# Side chains at the interface between an antibody Fv and HybG

The target is the hydrogenase maturation factor HybG: MCIGVPGQIHAIDGNQARVEVCGILRDVDLTLVGSTDETGASRLGQWVLVHVGFAMSIINEAEARDTLDALQNMFDVEPDVGALLYGEER

The starting binder is an antibody Fv: VH: QVQLVQSGAEVKKPGASVKVSCKASGYTFTGYYMHWVRQAPGQGLEWMGYIDPGLGITKYNEKFKGKATMTSDTSASTAYMELSSLRSDDTAVYYCARQTEDDVGLEYWGQGTTVTVSS VL: DIVMTQSPSTLSASVGDRVTITCKASQSVDRYLAWYQQKPGKAPKLLISDASSLQSGVPSRFSGSGSGTEFTLTISSLQPDDFATYFCQQLLTMLRTFGQGTKLEIK

A model of the two together, with the target as the first chain:
Amino acid sequence: MCIGVPGQIHAIDGNQARVEVCGILRDVDLTLVGSTDETGASRLGQWVLVHVGFAMSIINEAEARDTLDALQNMFDVEPDVGALLYGEER
Amino acid sequence: QVQLVQSGAEVKKPGASVKVSCKASGYTFTGYYMHWVRQAPGQGLEWMGYIDPGLGITKYNEKFKGKATMTSDTSASTAYMELSSLRSDDTAVYYCARQTEDDVGLEYWGQGTTVTVSS
Amino acid sequence: DIVMTQSPSTLSASVGDRVTITCKASQSVDRYLAWYQQKPGKAPKLLISDASSLQSGVPSRFSGSGSGTEFTLTISSLQPDDFATYFCQQLLTMLRTFGQGTKLEIK
């Protein structure tokens, strides 16, 4: 299952980032998306889809909002976002 | 050298507003979130929120949502925090602080701005 | 919200003493804990990040330990310059809560 959860980048150190996911700061690997965009600007403050500790893609704020809304509906059945993101069982 | 210089002390009456500035130098202003921390007289530290100065994105401690408004001016490398509808319990020292590169603490602090709200 | 509780609230000690300040979290914060020193009239100074990582320029007499819910700050041989208030802070969640502080007074 490749469900990503939106997170916002708070800090970048090399290809490692601190990413805020639903109020919790997690270490996330940026290797797949890079720490800078095509102009060389930092990705600080940008949104990513996070799966198993990796940023899978860059998304905009509207996409992040829509995805969080959809995940909220799904998480009303499973109340722990951590179980989805990090493979933790309830 | 990284330096954060805040605006001077303010004395205000209840109901007024105040805008505290925090001028950054010695680093890339848009490369780090800027945080605001409150300390009431004789009290501890209280995290108020942050701003991403590059994108203007903010998050607030719910306690200060509606009270504090954080903004920035990237051309001036300056962060601002405005406090509205001041009450006597808003009397405090307000600090700006820059996070570490990996966001594991608040590494550089402004000197603090004392805001006093009295009749 | 994660509540950070420090003990003691006030500690009196002499130069040369070994002192220990405790910070307890209401739930696990893993290693995401920082310690700050604040002298009267001054801004806080970051001493330790990630529970035990000493910041550049901080004297080696300062050390931090712990993980999860219980953390300690230790000063191995108290110096006059160490008179201050010390705060812990958790950085696991966006709401970066501080402990209430420990005032270290020199006898």
């Amino acid at each position: 299952m490749c469900i990503g959860v939106p997170g916002q980048i708070h800090a970048i150190d090399g290809n490692q980032a601190r990413v805020e996911v639903c109020g919790i700061l997690r270490d996330v690997d940026l290797t797949l998306v890079g720490s800078t965009d095509e102009t060389g600007a930092s990705r600080l403050g940008q949104w990513v889809l996070v799966h198993v500790g990796f940023a899978m893609s860059i998304i905009n704020e509207a996409e992040a909002r829509d995805t969080l809304d959809a995940l909220q509906n799904m998480f009303d059945v499973e109340p722990d976002v951590g179980a989805l993101l990090y493979g933790e069982e309830r | 050298q990284v330096q954060l210089v805040q605006s001077g002390a303010e004395v205000k009456k209840p109901g007024a507003s105040v805008k505290v500035s925090c001028k950054a130098s010695g680093y890339t202003f848009t490369g780090y979130y800027m945080h605001w921390v409150r300390q009431a007289p004789g009290q501890g530290l209280e995290w108020m929120g942050y701003i991403d100065p590059g994108l203007g994105i903010t998050k607030y401690n719910e306690k200060f949502k509606g009270k504090a408004t954080m903004t920035s001016d990237t051309s001036a490398s300056t962060a601002y925090m405005e406090l509205s509808s001041l009450r006597s319990d808003d009397t405090a020292v307000y600090y700006c602080a820059r996070q570490t590169e990996d966001d594991v603490g608040l590494e550089y602090w402004g000197q603090g701005t004392t805001v006093t709200v009295s009749s | 919200d994660i509540v950070m509780t420090q003990s003691p609230s006030t500690l009196s000690a002499s130069v040369g003493d070994r002192v220990t300040i405790t910070c307890k979290a209401s739930q696990s914060v893993d290693r995401y804990l920082a310690w700050y020193q604040q002298k009267p009239g001054k801004a806080p100074k970051l001493l330790i990040s990630d529970a035990s990582s000493l910041q550049s320029g901080v004297p080696s007499r300062f050390s931090g330990s712990g993980s999860g819910t219980e953390f300690t700050l230790t000063i191995s041989s108290l110096q006059p310059d160490d008179f201050a208030t010390y705060f812990c802070q958790q950085l696991l969640t966006m709401l970066r809560t501080f402990g209430q502080g420990t005032k270290l007074e020199i006898k």

The site is mostly β-strand, taking in HybG Gln8 to Asp13, Arg18, Glu20, Ile24, Leu25 and Asp27, with Gly23, Leu44 and Gly45 in loops. The heavy chain mainly covers the first stretch and the Leu44 loop, while the light chain lies largely over Arg18 to Asp27. Numbering is sequential along each chain.

All structures here are computed, and each mutation's effect is inferred from a predicted complex rather than measured. Every mutant is built on and compared with the current lead, initially the starting Fv.

## CDR-L3 and the acidic tip of CDR-H3

Light-chain Leu91 to Asp is predicted to be damaging. Leu91 hydrogen-bonds to HybG Arg18 through its backbone, which Asp could also do in principle, but the mutant cannot be docked reliably. A carboxylate may be a poor substitute for a hydrophobic side chain in supporting this loop.

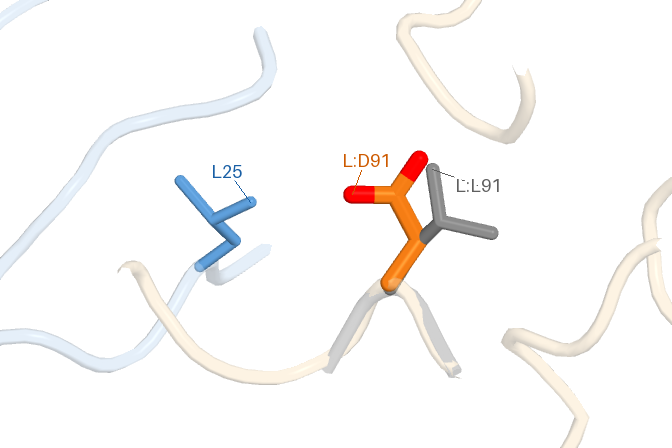
Light-chain Leu91 to Asp, overlaid on the lead's pose near HybG Leu25, with the old side chain gray, the new one orange and the target blue. Each close-up shows one of several predicted models, with close polar atoms joined by dashes; the discussion ignores those that don't recur across predictions.

Pairing heavy-chain Ile57 to Thr with light-chain Leu91 to Asp also lowers predicted affinity. Ile57 rests against HybG Gln8 in the lead, and the mutant's placement is too uncertain to say what replaces that contact. Since Asp91 is unfavorable alone, we learn little about Thr57.

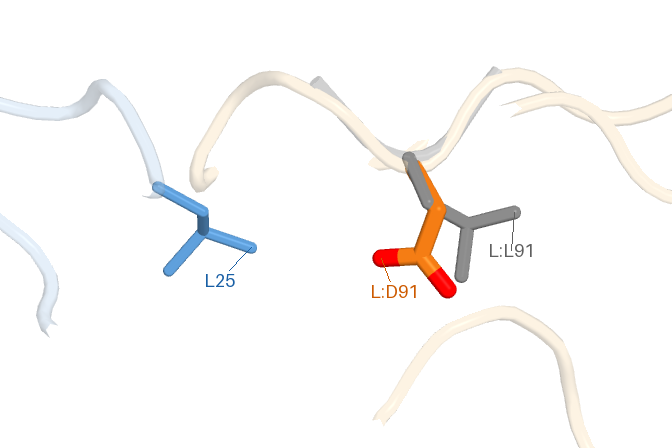
Light-chain Leu91 to Asp from the double mutant, superposed on the lead beside HybG Leu25.

Heavy-chain Glu101 to Asp is predicted to be advantageous, and this mutant becomes the current lead. Both acids sit near the like charge of HybG Asp13, but the shorter one also packs against it. The gain plausibly comes from a closer fit, since the potential repulsion remains.

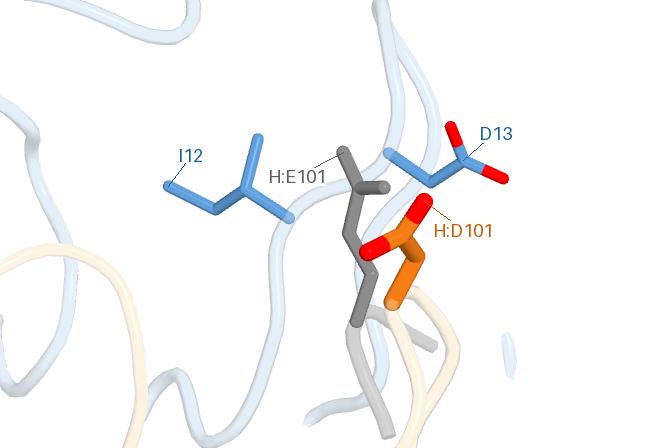
Heavy-chain Glu101 to Asp, with HybG Ile12 and Asp13.

With light-chain Leu91 to Gln and Met94 to Tyr, predicted affinity is much lower. Met94 lies against HybG His10, Glu20 and Gly23 and makes a main-chain hydrogen bond to that glycine. No dependable pose emerges for the mutant. A rigid ring at 94 or a polar group at 91 could be responsible.

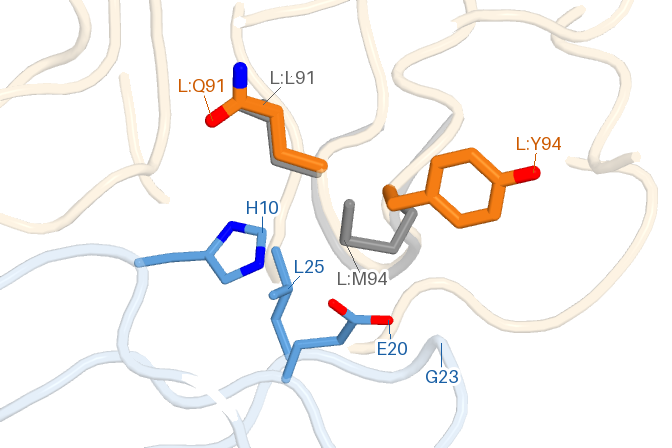
Light-chain Leu91 to Gln and Met94 to Tyr, overlaid on the lead's pose with HybG His10, Glu20, Gly23 and Leu25.

Heavy-chain Leu55 to Ser together with light-chain Leu91 to Asp is predicted to be severely damaging. Leu55 covers HybG Gly45 in the lead, whereas the mutant has no well-defined binding position. Losing that cover may add to the cost of Asp91, though Ser55 is not examined alone.

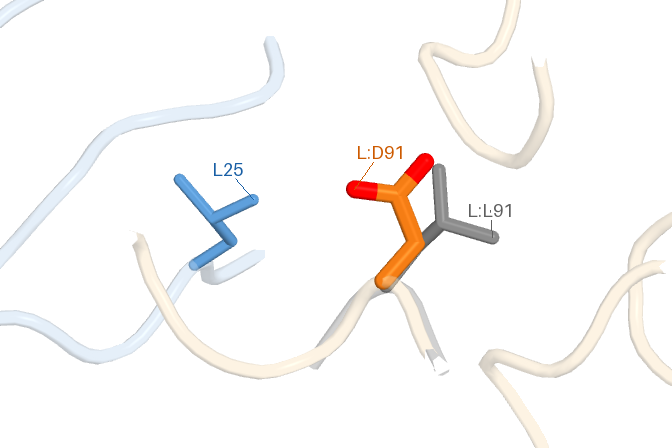
Light-chain Leu91 to Asp in this mutant, placed on the lead's pose near HybG Leu25.

Changing both heavy-chain Tyr32 and Asp103 to Ile sharply reduces predicted affinity. In the lead, Tyr32 grazes HybG Leu44 and Asp103 lies against HybG Arg18. The mutant's contacts cannot be trusted, but removing an acid beside an arginine is a plausible cost.

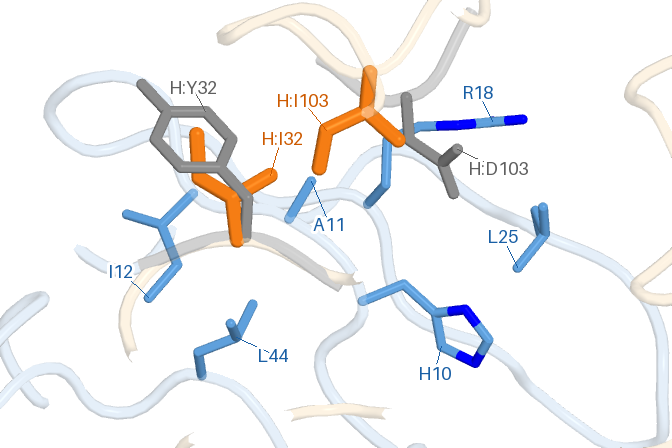
Heavy-chain Tyr32 to Ile and Asp103 to Ile, superposed on the lead with HybG His10, Ala11, Ile12, Arg18, Leu25 and Leu44.

## CDR-H2 and CDR-L3 around HybG His10

Heavy-chain Ile57 to Thr with light-chain Met94 to Ile raises predicted affinity, and both are carried forward. Ile94 keeps methionine's contacts with HybG His10, Glu20 and Gly23, including the backbone bond. Position 57 stays peripheral, brushing HybG Gln8, and heavy-chain Tyr33 loses its contact with HybG Gly45. These contacts do not explain the gain, although a β-branched residue might steady CDR-L3.

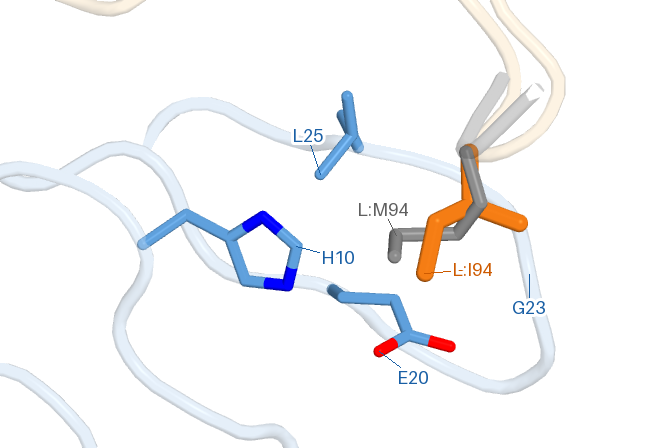
Light-chain Met94 to Ile, with HybG His10, Glu20, Gly23 and Leu25.

Heavy-chain Tyr50 to Asp plus light-chain Ile94 to Asn is predicted to be highly damaging. Both original side chains pack against HybG His10, and Tyr50 also hydrogen-bonds to it. The mutant docks differently, with Asp50 near the like charge of HybG Asp27 and Asn94 skimming HybG Asp13, Gln16, Arg18 and Asp27. Small polar groups probably cannot replace the packing around the histidine.

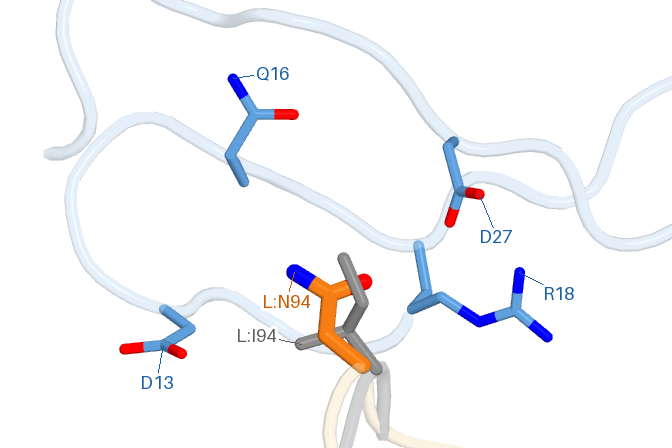
Light-chain Ile94 to Asn, with the lead overlaid on the new pose beside HybG Asp13, Gln16, Arg18 and Asp27.

## The heavy chain at HybG Arg18 and Leu44

For heavy-chain Asp103 to Ile alone, predicted affinity is far lower. Isoleucine keeps the contact with HybG Arg18 and adds HybG His10, Ala11 and Leu25, but light-chain Arg96 loses its hydrogen bond to that histidine. The extra packing apparently cannot repay the loss of this bond and of the charge beside Arg18.

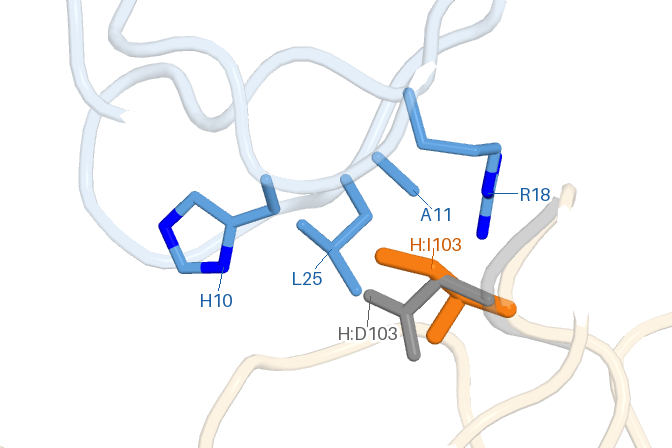
Heavy-chain Asp103 to Ile among HybG His10, Ala11, Arg18 and Leu25.

Heavy-chain Asp52 to Phe is predicted to be strongly damaging. The ring turns a glancing approach to HybG Leu44 and Gly45 into real packing, and heavy-chain Thr57 gains a hydrogen bond to HybG Gln8. However, heavy-chain Tyr33 and Asp101 lose their packing against HybG Leu44 and Asp13, respectively. The bulky ring seems to make its contacts at the expense of others.

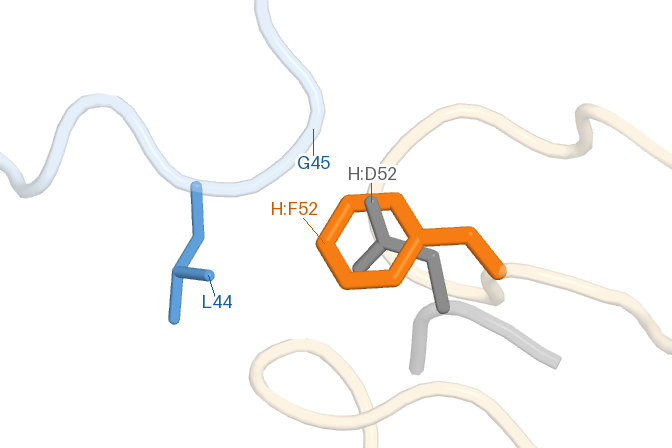
Heavy-chain Asp52 to Phe, with HybG Leu44 and Gly45.

Heavy-chain Asp102 to Thr combined with Asp103 to Glu brings a large drop in predicted affinity. Position 102 trades faint contacts with HybG Ala11 and Arg18 for packing against HybG Asp13. Glu103 leaves Arg18 and only grazes Ala11, while light-chain Ile94 loses HybG His10. This suggests that length matters at 103 as well as charge, though Thr102 may share the blame.

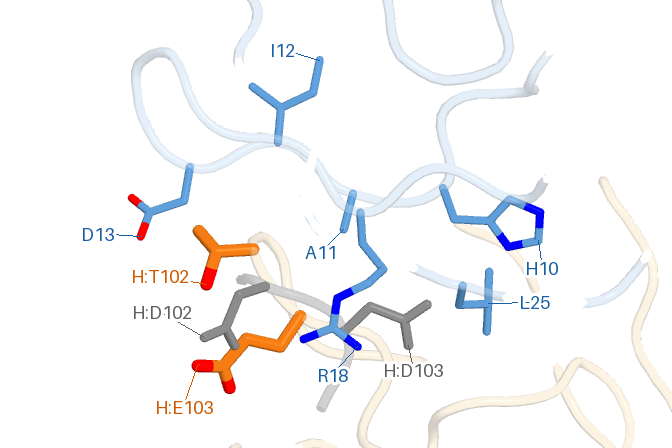
Heavy-chain Asp102 to Thr and Asp103 to Glu, with HybG His10, Ala11, Ile12, Asp13, Arg18 and Leu25.

## The rim and the base of CDR-H3

Heavy-chain Tyr32 to Ala lowers predicted affinity. Either residue makes only marginal contact with HybG Leu44, so the interface offers no direct explanation. The ring may help hold CDR-H1 in shape.

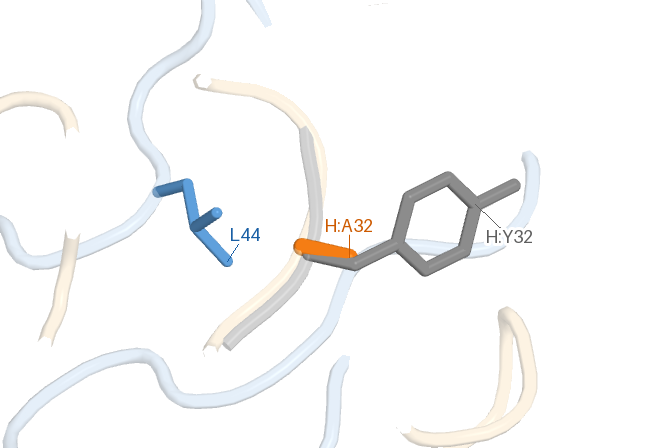
Heavy-chain Tyr32 to Ala beside HybG Leu44.

The mutant with heavy-chain Thr100 to Gly and light-chain Thr93 to Phe has lower predicted affinity. Position 100 has no consistent target contact before or after. Thr93 lightly touches HybG Gly23, Ile24 and Leu25, whereas Phe93 meets HybG Ala11 in an altered pose. Either added flexibility or added bulk could drive the shift.

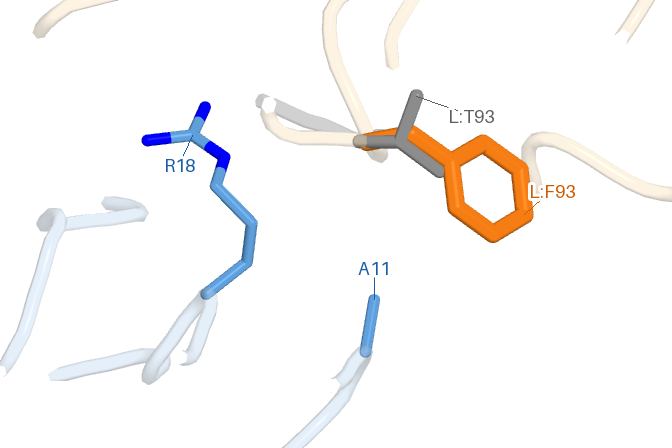
Light-chain Thr93 to Phe, with the lead superposed on the new pose near HybG Ala11 and Arg18.

Heavy-chain Asp52 to Ile with Gln99 to Gly is predicted to be advantageous, making this the current lead. Ile52 packs against HybG Gly45, which aspartate scarcely reaches, while Gly99 gives up a hydrogen bond to the backbone of HybG His10. Heavy-chain Tyr50 also loses its bond to His10, but heavy-chain Tyr33 and Asp103 gain packing against HybG Ile9 and Ala11, respectively. Closer packing may outweigh the lost bonds, though neither mutation can be credited alone.

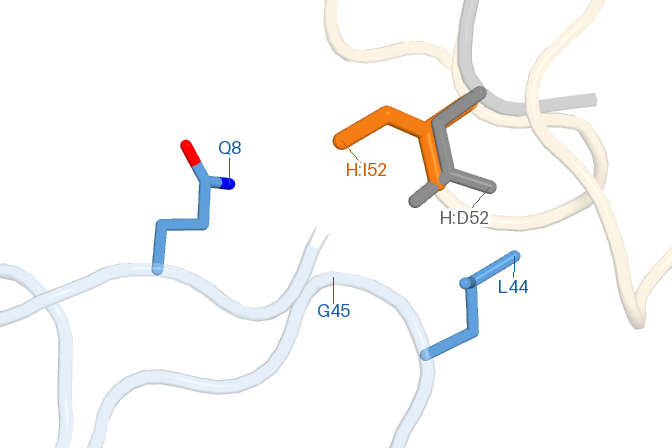
Heavy-chain Asp52 to Ile, with HybG Gln8, Leu44 and Gly45.

Heavy-chain Gly31 to Phe with light-chain Ile94 to Met is predicted to be very damaging. Gly31 just reaches HybG Leu44, and Ile94 sits against HybG Glu20, Gly23 and Leu25. The mutant yields no convincing complex. Earlier leads accommodate Met94, so suspicion falls on Phe31, but the pair leaves this unresolved.

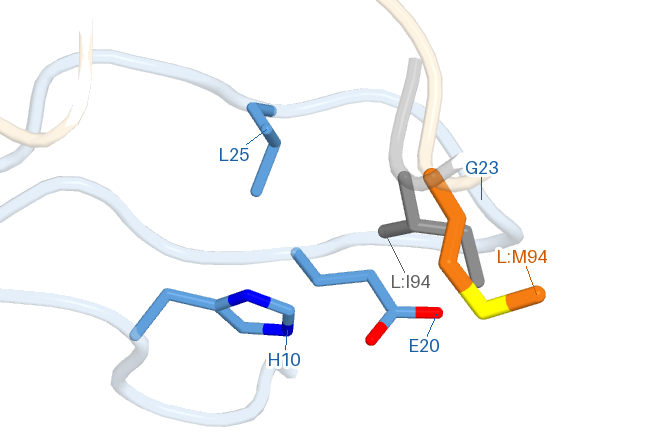
Light-chain Ile94 to Met, overlaid on the lead's pose with HybG His10, Glu20, Gly23 and Leu25.

## The whole interface

The best design of the series carries heavy-chain Asp52 to Ile, Ile57 to Thr, Gln99 to Gly and Glu101 to Asp, with light-chain Met94 to Ile. Its interface is confidently modelled, and its predicted affinity is far higher than that of the starting Fv.

Its sequence is: VH: QVQLVQSGAEVKKPGASVKVSCKASGYTFTGYYMHWVRQAPGQGLEWMGYIIPGLGTTKYNEKFKGKATMTSDTSASTAYMELSSLRSDDTAVYYCARGTDDDVGLEYWGQGTTVTVSS VL: DIVMTQSPSTLSASVGDRVTITCKASQSVDRYLAWYQQKPGKAPKLLISDASSLQSGVPSRFSGSGSGTEFTLTISSLQPDDFATYFCQQLLTILRTFGQGTKLEIK

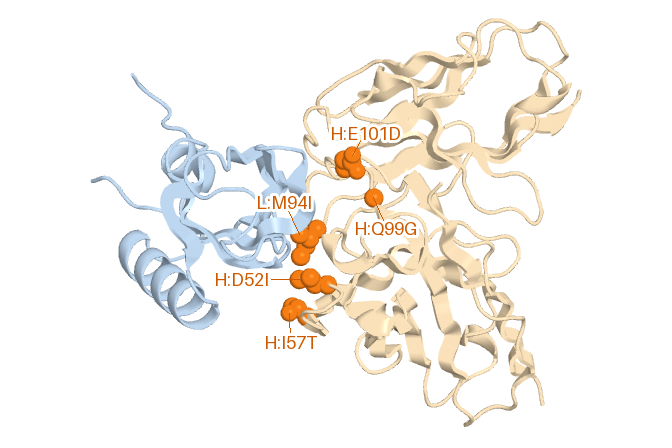
The final complex, with HybG pale blue, the Fv pale orange and the side chains that differ from the start as orange spheres.

The predictions favor a binder that surrounds HybG His10 with heavy-chain Tyr33 and Tyr50 and a hydrogen bond from light-chain Arg96. They favor aliphatic residues at light-chain 91 and 94, which along with Leu92 bond through their backbones to HybG Arg18, Gly23 and Leu25, respectively. In the final model, light-chain Tyr32 hydrogen-bonds to HybG Arg18 and Asp27, and light-chain Arg31 forms a salt bridge with that aspartate.

On the heavy chain, the predicted preference is for short acids at 101 and 103, tyrosine at 32, and moderate aliphatic bulk over HybG Gly45 from Leu55 and Ile52, the latter seen only alongside Gly99. The predictions argue against Asp at light-chain 91, Phe at heavy-chain 52 and Ile at heavy-chain 103. Paired mutations also caution against small polar replacements around HybG His10 and new aromatic rings in CDR-L3. Extra local contact is a poor guide here unless the rest of the interface stays well seated.